User: The target is the DUF6950 domain-containing protein from Pseudomonadota.
Target sequence: MNEIELRRAAVIATQRRFEDKPFDWSKAATCIHLVRFHAAQMGHKVPTVPRFRTALSAKKALLQTGFETLPDLLDSKFERIPPAFARVGDVMALPGDDGWHALVIKGDKVKFLGWHEDAPGCTIMEVDVGSATGAWRL
Starting binder sequence: SEEEKLEYLKRLARAVLEKGEVVAGVEVPEDIRELMKKAIEADDLEALDMALYRLFQEVAWKTDEDIDDENFEKFLKYLEENYL

Predicted structure:
Amino acid sequence: MNEIELRRAAVIATQRRFEDKPFDWSKAATCIHLVRFHAAQMGHKVPTVPRFRTALSAKKALLQTGFETLPDLLDSKFERIPPAFARVGDVMALPGDDGWHALVIKGDKVKFLGWHEDAPGCTIMEVDVGSATGAWRL
Amino acid sequence: SEEEKLEYLKRLARAVLEKGEVVAGVEVPEDIRELMKKAIEADDLEALDMALYRLFQEVAWKTDEDIDDENFEKFLKYLEENYL
Repeated sequence: MNEIELRRAAVIATQRRFEDKPFDWSKAATCIHLVRFHAAQMGHKVPTVPRFRTALSAKKALLQTGFETLPDLLDSKFERIPPAFARVGDVMALPGDDGWHALVIKGDKVKFLGWHEDAPGCTIMEVDVGSATGAWRL
Repeated sequence: SEEEKLEYLKRLARAVLEKGEVVAGVEVPEDIRELMKKAIEADDLEALDMALYRLFQEVAWKTDEDIDDENFEKFLKYLEENYL
């Protein structure tokens, strides 16, 4: 299977795992969990996600890793790229209200997998790439 | 009691370390194995709970189970029935 097919398969597996699940700190259904699962599907060795039940405890867990933000953590693991160069399987950061709903996974064309405030659960959506605050090659 | 729960979780974690290179189709990640070892040595109930919960998350992702407290308890029972 070539690299693009492997990347596409990883996104499909991630979509199937999280599709329609509401964003929920207490049920391991956050963009942190989405990206960690996806990175594992892409074949990366990444740390498991600690237990947290609230935005506050998630922030505390992140600080205990030595990083102040999710983009800083991603920088430590993956190559940052211009958002316009994201391809299937890459991760992109969007601006968010509290900074925790902002990570999405690039699918085919202009489609992204993640949580949007107007949808009841994790879904495929289109995003404004021009508003992106970062992107990483997985 | 907390003493009984501590010994119960220690037995489960030891069983995973001794018999559970793969649990429910999931290779147990090394960070979880290390946490289990440290938690057992320290008699640390909270750390044991955390290590088993992290393993539960990895297994639940593979098996498409909801990740909540009810299913965590079912996971602990699964470990008891299959590894003790």
Every structure and binding effect discussed here is a computer prediction; none has been measured in the laboratory. The first variant is I32V. I32 sits in the binder's helix 2 and packs against the target's T48. What does the substitution do?

Reply: I32V is predicted to be advantageous, by a clear margin, so V32 is carried forward. The new side chain still rests on the target's T48, and neighboring D31 now also touches the target's P47. Valine keeps the greasy, branched character of isoleucine in a smaller form. That explains why the contact survives, but the contacts alone don't show why the variant should be better.

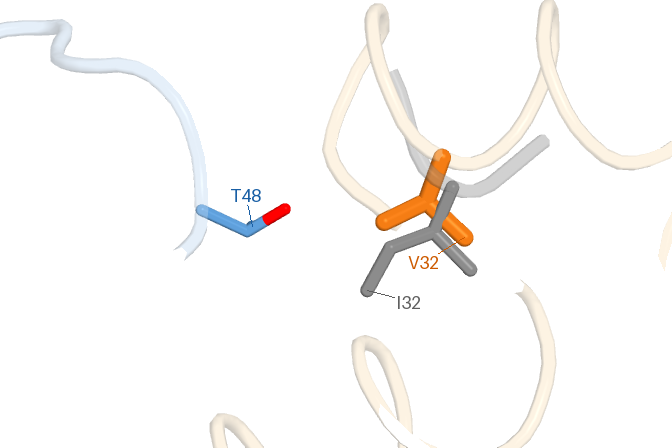
Close-up of I32V beside the target's T48, with the old side chain in gray, the new one in orange and the target in blue. Dashes in these pictures mark polar contacts in a single prediction; a bond that most other predictions lack is treated as absent in the text.

User: With V32 in place, consider W61M. W61 lies near the end of the binder's helix 3, where its broad ring packs against the target's R17, H33, R36 and F37. Can methionine fill in?

Reply: W61M is computed to be strongly unfavorable, and W61 stays. The model no longer settles on a trustworthy placement for the binder, so there are no new contacts to read. Methionine is greasy and flexible but has no aromatic ring, and this patch of the target, itself holding aromatic and positively charged residues, probably depends on one.

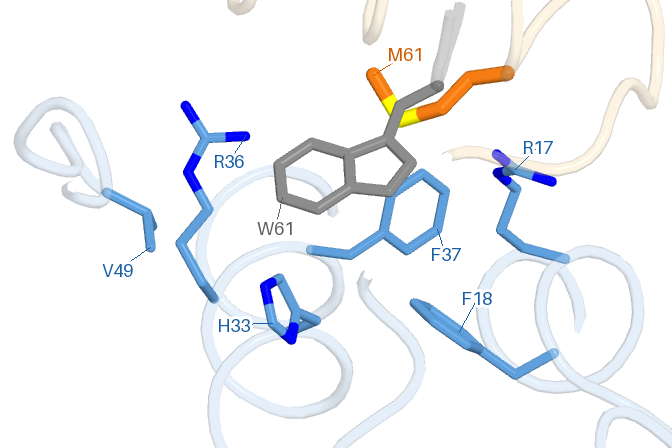
Close-up of W61M with the target's R17, F18, H33, R36, F37 and V49.

User: Next is D31Y, in helix 2 of the binder. The D31 side chain hydrogen-bonds to both the backbone and the side chain of the target's T48, and it packs on T48 and P47. What happens with tyrosine there?

Reply: The substitution is expected to hurt badly, so D31 remains in the best design so far. Again the prediction gives no reliable docked arrangement, which leaves the new contacts unknown. A plausible reason is size: aspartate is small and tyrosine is much bulkier, in a spot where the binder sits close against T48.

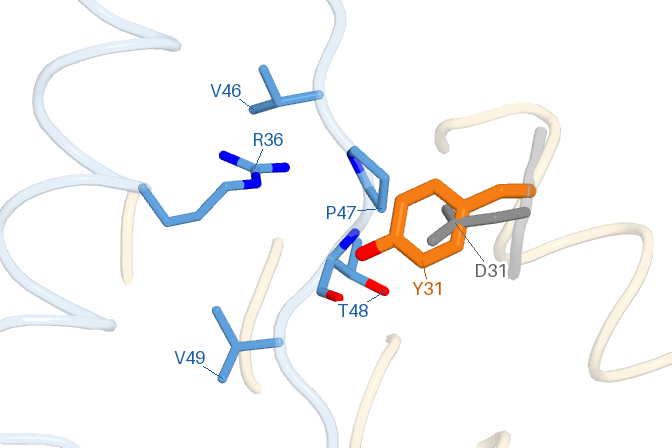
Close-up of D31Y, laid onto the earlier design's pose, with the target's R36, V46, P47, T48 and V49.

User: Then Y53Q. Y53 is in the middle of helix 3 and packs its ring on the target's R51. Does a polar, uncharged side chain serve as well?

Reply: It is predicted to destabilize the complex severely, and Y53 is kept. The binder's position on the target becomes uncertain, so no replacement contact can be named. Glutamine lacks the flat aromatic face that tyrosine offers to an arginine, and losing that face is the likeliest cause.

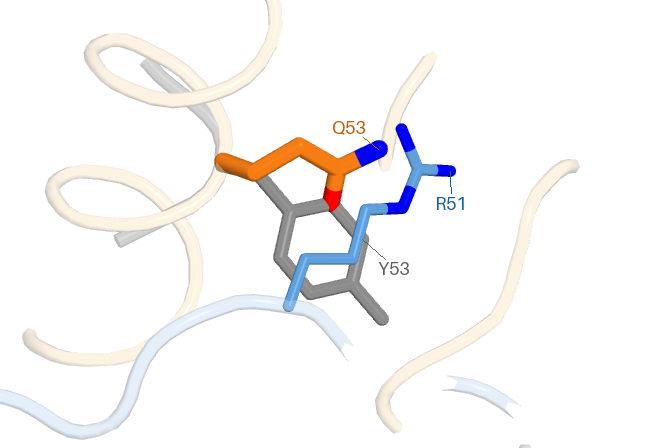
Close-up of Y53Q, laid onto the earlier design's pose, with the target's R51.

User: What about D64G? D64 is in the loop after helix 3 and forms a salt bridge with the target's R17.

Reply: D64G is predicted to be tolerated, with essentially no change, so the best design so far keeps D64. G64 has only a glancing contact with the target's R17, since glycine has no side chain to carry a charge. The salt bridge therefore seems to add little here, perhaps because other binder residues, W61 and E65 among them, also contact R17.

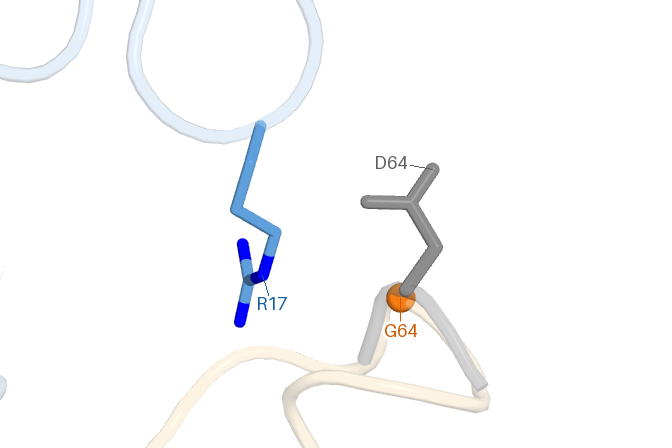
Close-up of D64G with the target's R17.

User: Now E58S, back in helix 3. E58 makes a salt bridge with the target's R36 and packs on T48. Is a small polar residue enough?

Reply: No, this one is computed to be highly unfavorable, and E58 stays. The model finds no dependable pose for the variant, so what S58 would touch can't be said. Serine is short and uncharged, so it cannot pair with the target's R36 as glutamate does, and that loss probably matters.

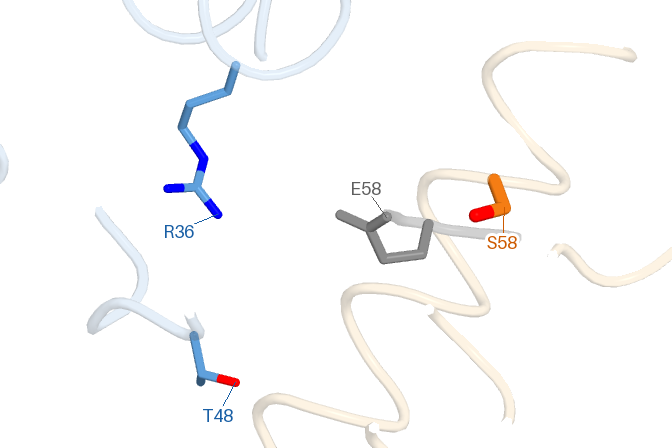
Close-up of E58S with the target's R36 and T48.

User: The next variant is M50D, near the start of helix 3. M50 packs on the target's P50 and R51. What does exchanging a greasy side chain for a charged one do?

Reply: M50D is predicted to stabilize the complex by a large margin, and D50 joins V32 in the best design so far. The D50 side chain now hydrogen-bonds to the backbone of the target's R51, in place of methionine's packing. Negative charge beside a positively charged arginine is a likely part of the benefit, along with the new hydrogen bond.

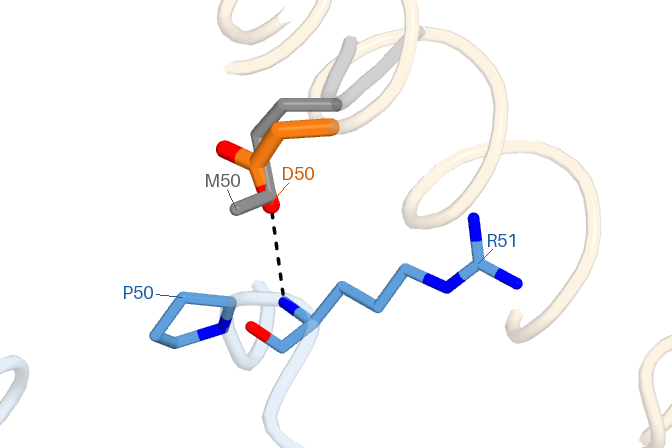
Close-up of M50D with the target's P50 and R51.

User: On that background, E65N. E65 is in the loop after helix 3, and it is its backbone, not its side chain, that hydrogen-bonds to the target's R17. Does the side chain matter?

Reply: Hardly, it appears: E65N is expected neither to help nor to hurt noticeably, and the best design so far is unchanged. N65 makes the same backbone hydrogen bond to the target's R17. Since the contact doesn't depend on the side chain, swapping glutamate for asparagine likely leaves it intact.

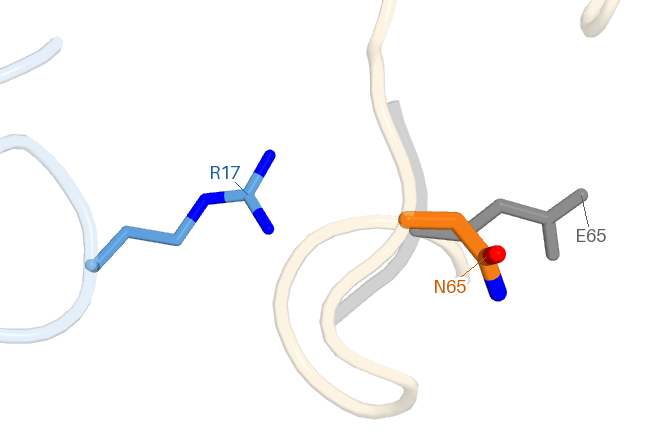
Close-up of E65N with the target's R17.

User: Consider R54I in helix 3. The R54 side chain hydrogen-bonds to the backbone and side chain of the target's T48 and packs on T48, V49 and P50. Could a purely greasy residue hold that ground?

Reply: R54I is predicted to be very damaging, so R54 stays. I54 still packs on the target's T48 and P50, but both hydrogen bonds are gone. Around it, D50 trades its hydrogen bond to the backbone of the target's R51 for a salt bridge with that residue, and the binder's F72 loses its contact with R51. The likely reason is that isoleucine can't form the hydrogen bonds arginine made.

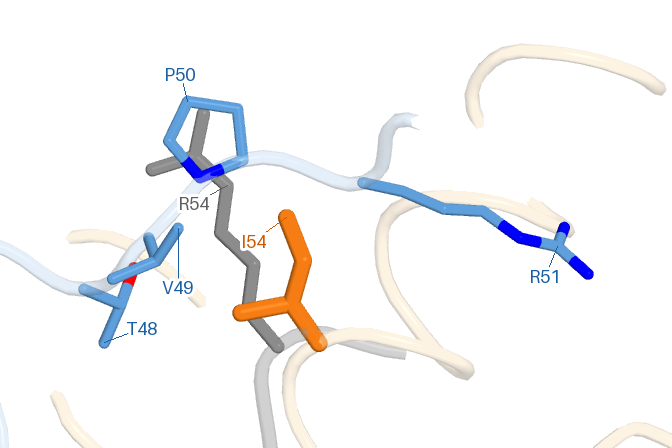
Close-up of R54I with the target's T48, V49, P50 and R51.

User: Back to W61, which packs on the target's R17, H33, R36 and F37. This time the variant is W61Y. How does a smaller aromatic ring do?

Reply: W61Y is predicted to be tolerated, landing about level with the best design so far, which keeps its tryptophan. Y61 packs on the target's R17 and F37 but no longer on H33 or R36. Set against the methionine result, this suggests that an aromatic ring matters more here than the full breadth of tryptophan.

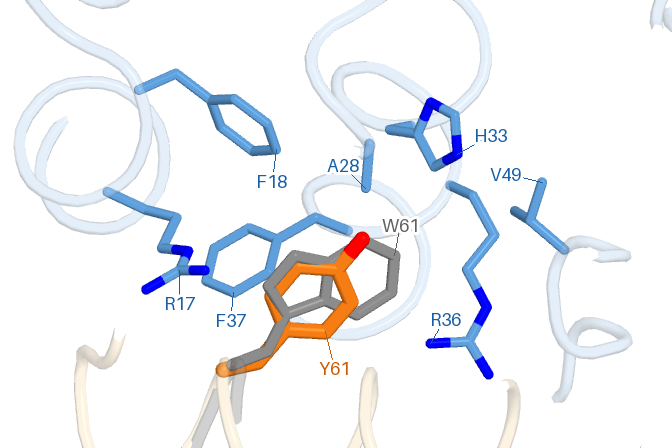
Close-up of W61Y with the target's R17, F18, A28, H33, R36, F37 and V49.

User: And position 53 again, with Y53W? Y53 packs on the target's R51.

Reply: The variant is computed to be favorable, a clear step up, and W53 is carried forward with V32 and D50. W53 packs on the same target residue, R51, while the binder's D50 gains a contact with the target's P50. Tryptophan offers a larger aromatic surface to the arginine, which would fit both this gain and the earlier loss with glutamine.

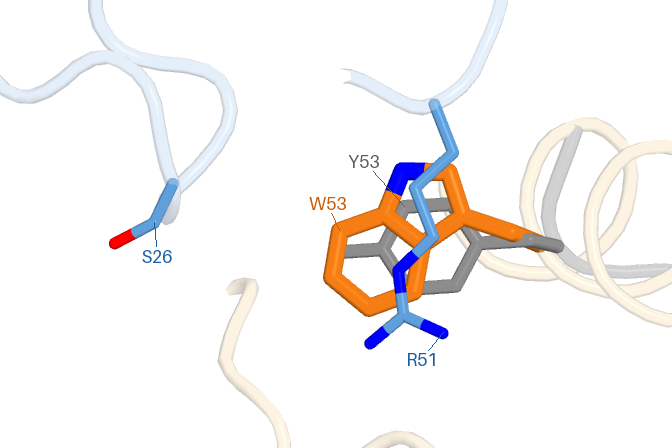
Close-up of Y53W with the target's S26 and R51.

User: D31Y now returns on this improved background. D31 still hydrogen-bonds to the backbone and side chain of the target's T48 and packs on it. Does the new setting change the answer?

Reply: It doesn't: D31Y is again expected to hurt a great deal, and D31 stays. This time the contacts can be read. Y31 keeps both hydrogen bonds to the target's T48 and adds packing on P47. Yet P29 and V32 lose their packing on T48, and R54 loses its hydrogen bond to the T48 side chain, while Q57 picks up a touch of T48. Tyrosine's bulk probably disturbs these neighbors, so keeping its own bonds is not enough.

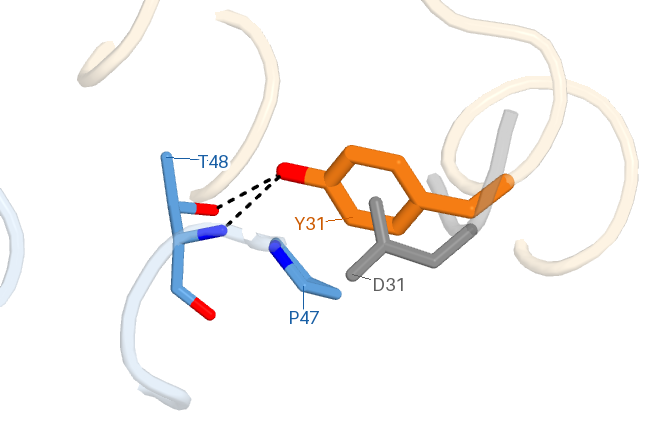
Close-up of D31Y on the improved background, with the target's P47 and T48.

User: Try Q57Y. Q57 is in helix 3, and its side chain hydrogen-bonds to the backbone of the target's V49. What does a large aromatic do in its place?

Reply: Q57Y is predicted to be severely damaging, and Q57 remains. Y57 packs on the target's A28 and H33 but gives up the hydrogen bond to V49. Nearby, W61 loses its contacts with the target's R17 and H33 and touches A40 instead. The larger ring likely crowds W61 as well as costing the hydrogen bond.

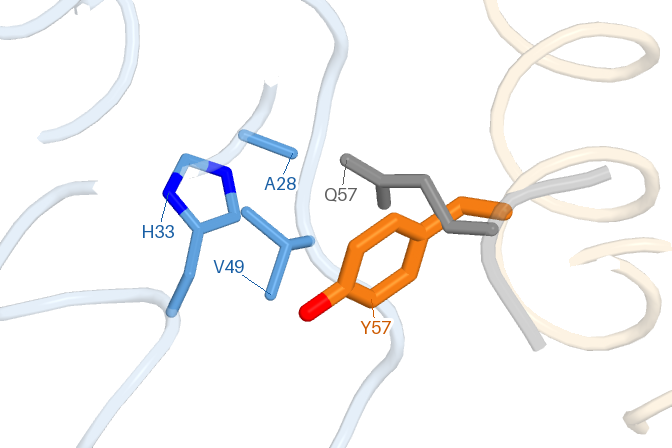
Close-up of Q57Y with the target's A28, H33 and V49.

User: Then D50Q. D50 hydrogen-bonds to the backbone of the target's R51 and packs on P50. Glutamine can also hydrogen-bond, but it has no charge. Does that matter?

Reply: D50Q is computed to be unfavorable, though not as drastically as some others, so D50 is retained. Q50 keeps the hydrogen bond to the backbone of the target's R51 and packs on both P50 and R51. However, the binder's R54 loses its hydrogen bond to the backbone of T48. With Q50's own contacts largely intact, the missing negative charge near R51 is a reasonable suspect.

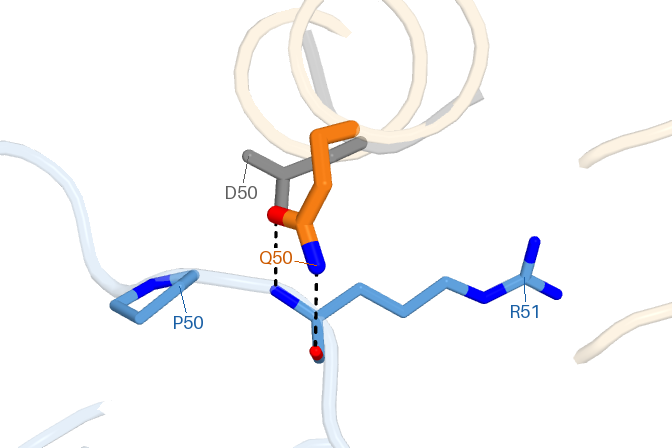
Close-up of D50Q with the target's P50 and R51.

User: What about E58R? E58 pairs with the target's R36 and packs on T48, and this substitution reverses its charge.

Reply: E58R is predicted to destabilize the complex strongly, so E58 stays. R58 still packs on the target's T48, but it now sits near R36 with the same positive charge, and W61 loses its contact with H33. Repulsion between like charges is the probable cause. It also agrees with the serine result, where the pairing charge was simply removed.

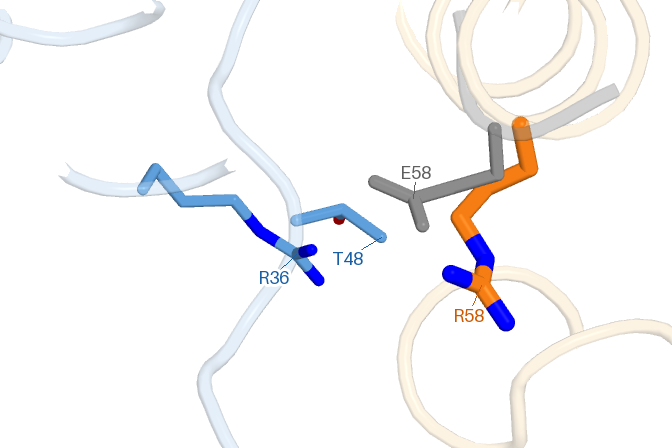
Close-up of E58R with the target's R36 and T48.

User: Now R54L. R54 hydrogen-bonds to the backbone and side chain of the target's T48 and packs on T48, V49 and P50. Is leucine any different from isoleucine?

Reply: Not in outcome: R54L is expected to hurt badly too, and R54 is kept. L54 packs only on the target's R51. D50 gains a salt bridge and packing with R51 but loses its hydrogen bond to the R51 backbone and its contact with P50, and Q57 loses its hydrogen bond to the V49 backbone. As with isoleucine, a greasy side chain can't replace arginine's hydrogen bonds.

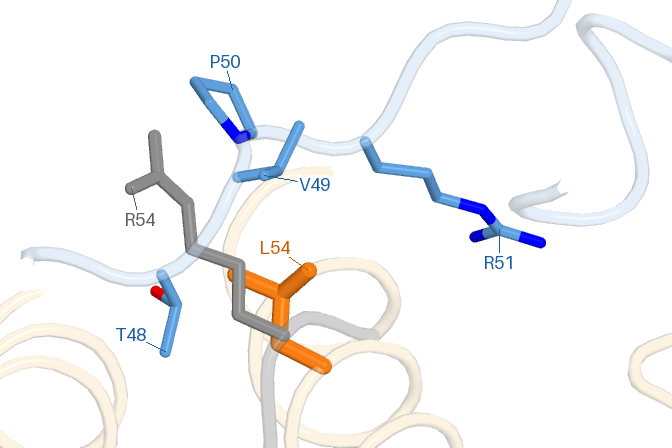
Close-up of R54L with the target's T48, V49, P50 and R51.

User: Next, D69S, in the binder's helix 4. D69 forms salt bridges with the target's R51 and R53.

Reply: D69S is predicted to be tolerated, with little or no difference, and the best design so far keeps D69. S69 hydrogen-bonds to the target's R51, while the binder's D49 forms a salt bridge with R53. That second aspartate may cover for the lost charge.

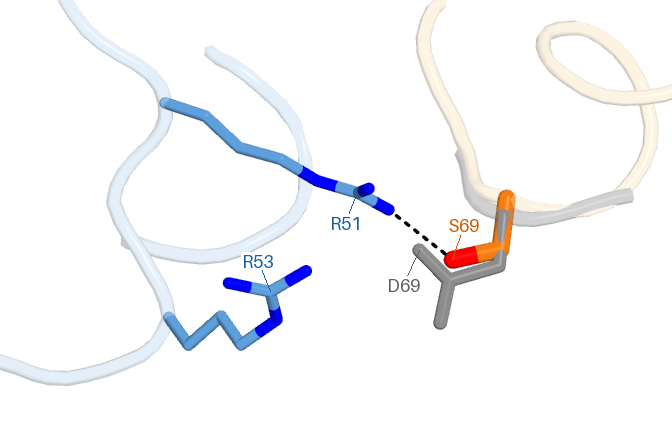
Close-up of D69S with the target's R51 and R53.

User: And Q57S? The Q57 side chain hydrogen-bonds to the backbone of the target's V49, and serine is polar but shorter.

Reply: Q57S is expected to hurt, plainly but less than tyrosine does at this position, so Q57 stays. S57 makes no lasting contact with the target. Serine is probably too short to keep the hydrogen bond to V49.

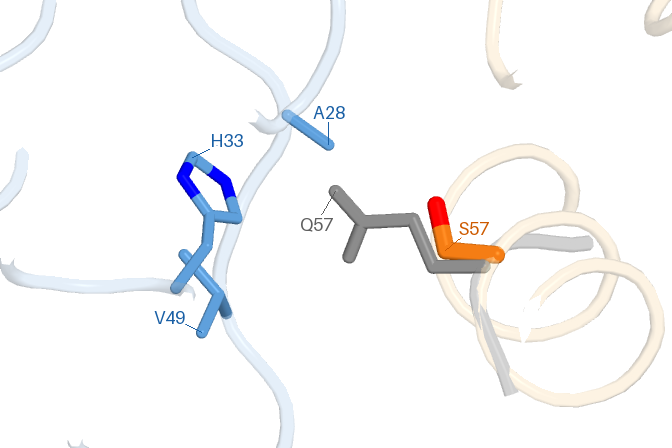
Close-up of Q57S with the target's A28, H33 and V49.

User: Which design is the overall best, then?

Reply: It is the one carrying I32V/M50D/Y53W, predicted to be far better than the start.
Final binder sequence: SEEEKLEYLKRLARAVLEKGEVVAGVEVPEDVRELMKKAIEADDLEALDDALWRLFQEVAWKTDEDIDDENFEKFLKYLEENYL

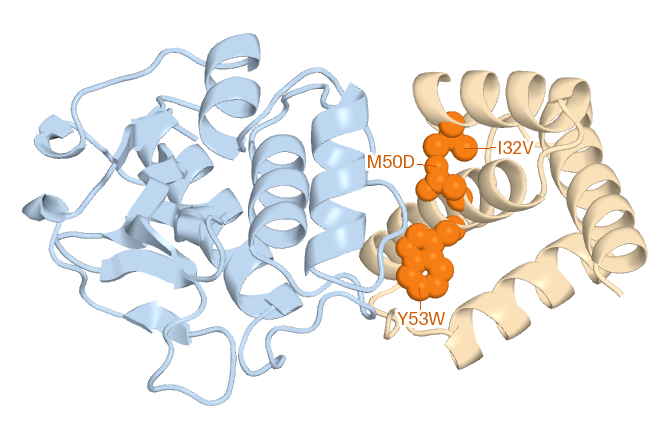
The whole final complex, with the target in pale blue, the binder in pale orange, and the side chains that differ from the start, V32, D50 and W53, as orange spheres.

User: What does this target want from a binder?

Reply: The predictions favor a helix 3 that does most of the work, with support from helix 2. Much of the target's site is positively charged, so acidic residues suit it in the right places. At position 58, glutamate is favored opposite the target's R36; both losing and reversing its charge are predicted to be very costly. At position 50, aspartate beats methionine and glutamine beside the target's R51.

Aromatic rings are favored at two places. Position 53 wants one against the target's R51, with tryptophan ahead of tyrosine and glutamine poor. Position 61 wants one over the patch around the target's R17 and F37, where tryptophan and tyrosine do about equally well and methionine fails.

The stretch from T48 to V49 on the target calls for specific hydrogen bonds. Arginine at 54 and glutamine at 57 are favored: greasy replacements at 54, and either a bulky ring or a short serine at 57, are predicted to do harm. In helix 2, a compact aspartate at 31 is preferred to tyrosine, and valine at 32 to isoleucine, though the contacts don't explain the latter.

Not every charged contact carries weight. Positions 64, 65 and 69 each accept the one change tried, which leaves them freer to vary, though changing them together is untested. What the predictions advise against is bulk near T48, greasy side chains in place of hydrogen-bonding ones, and positive charge facing the target's arginines.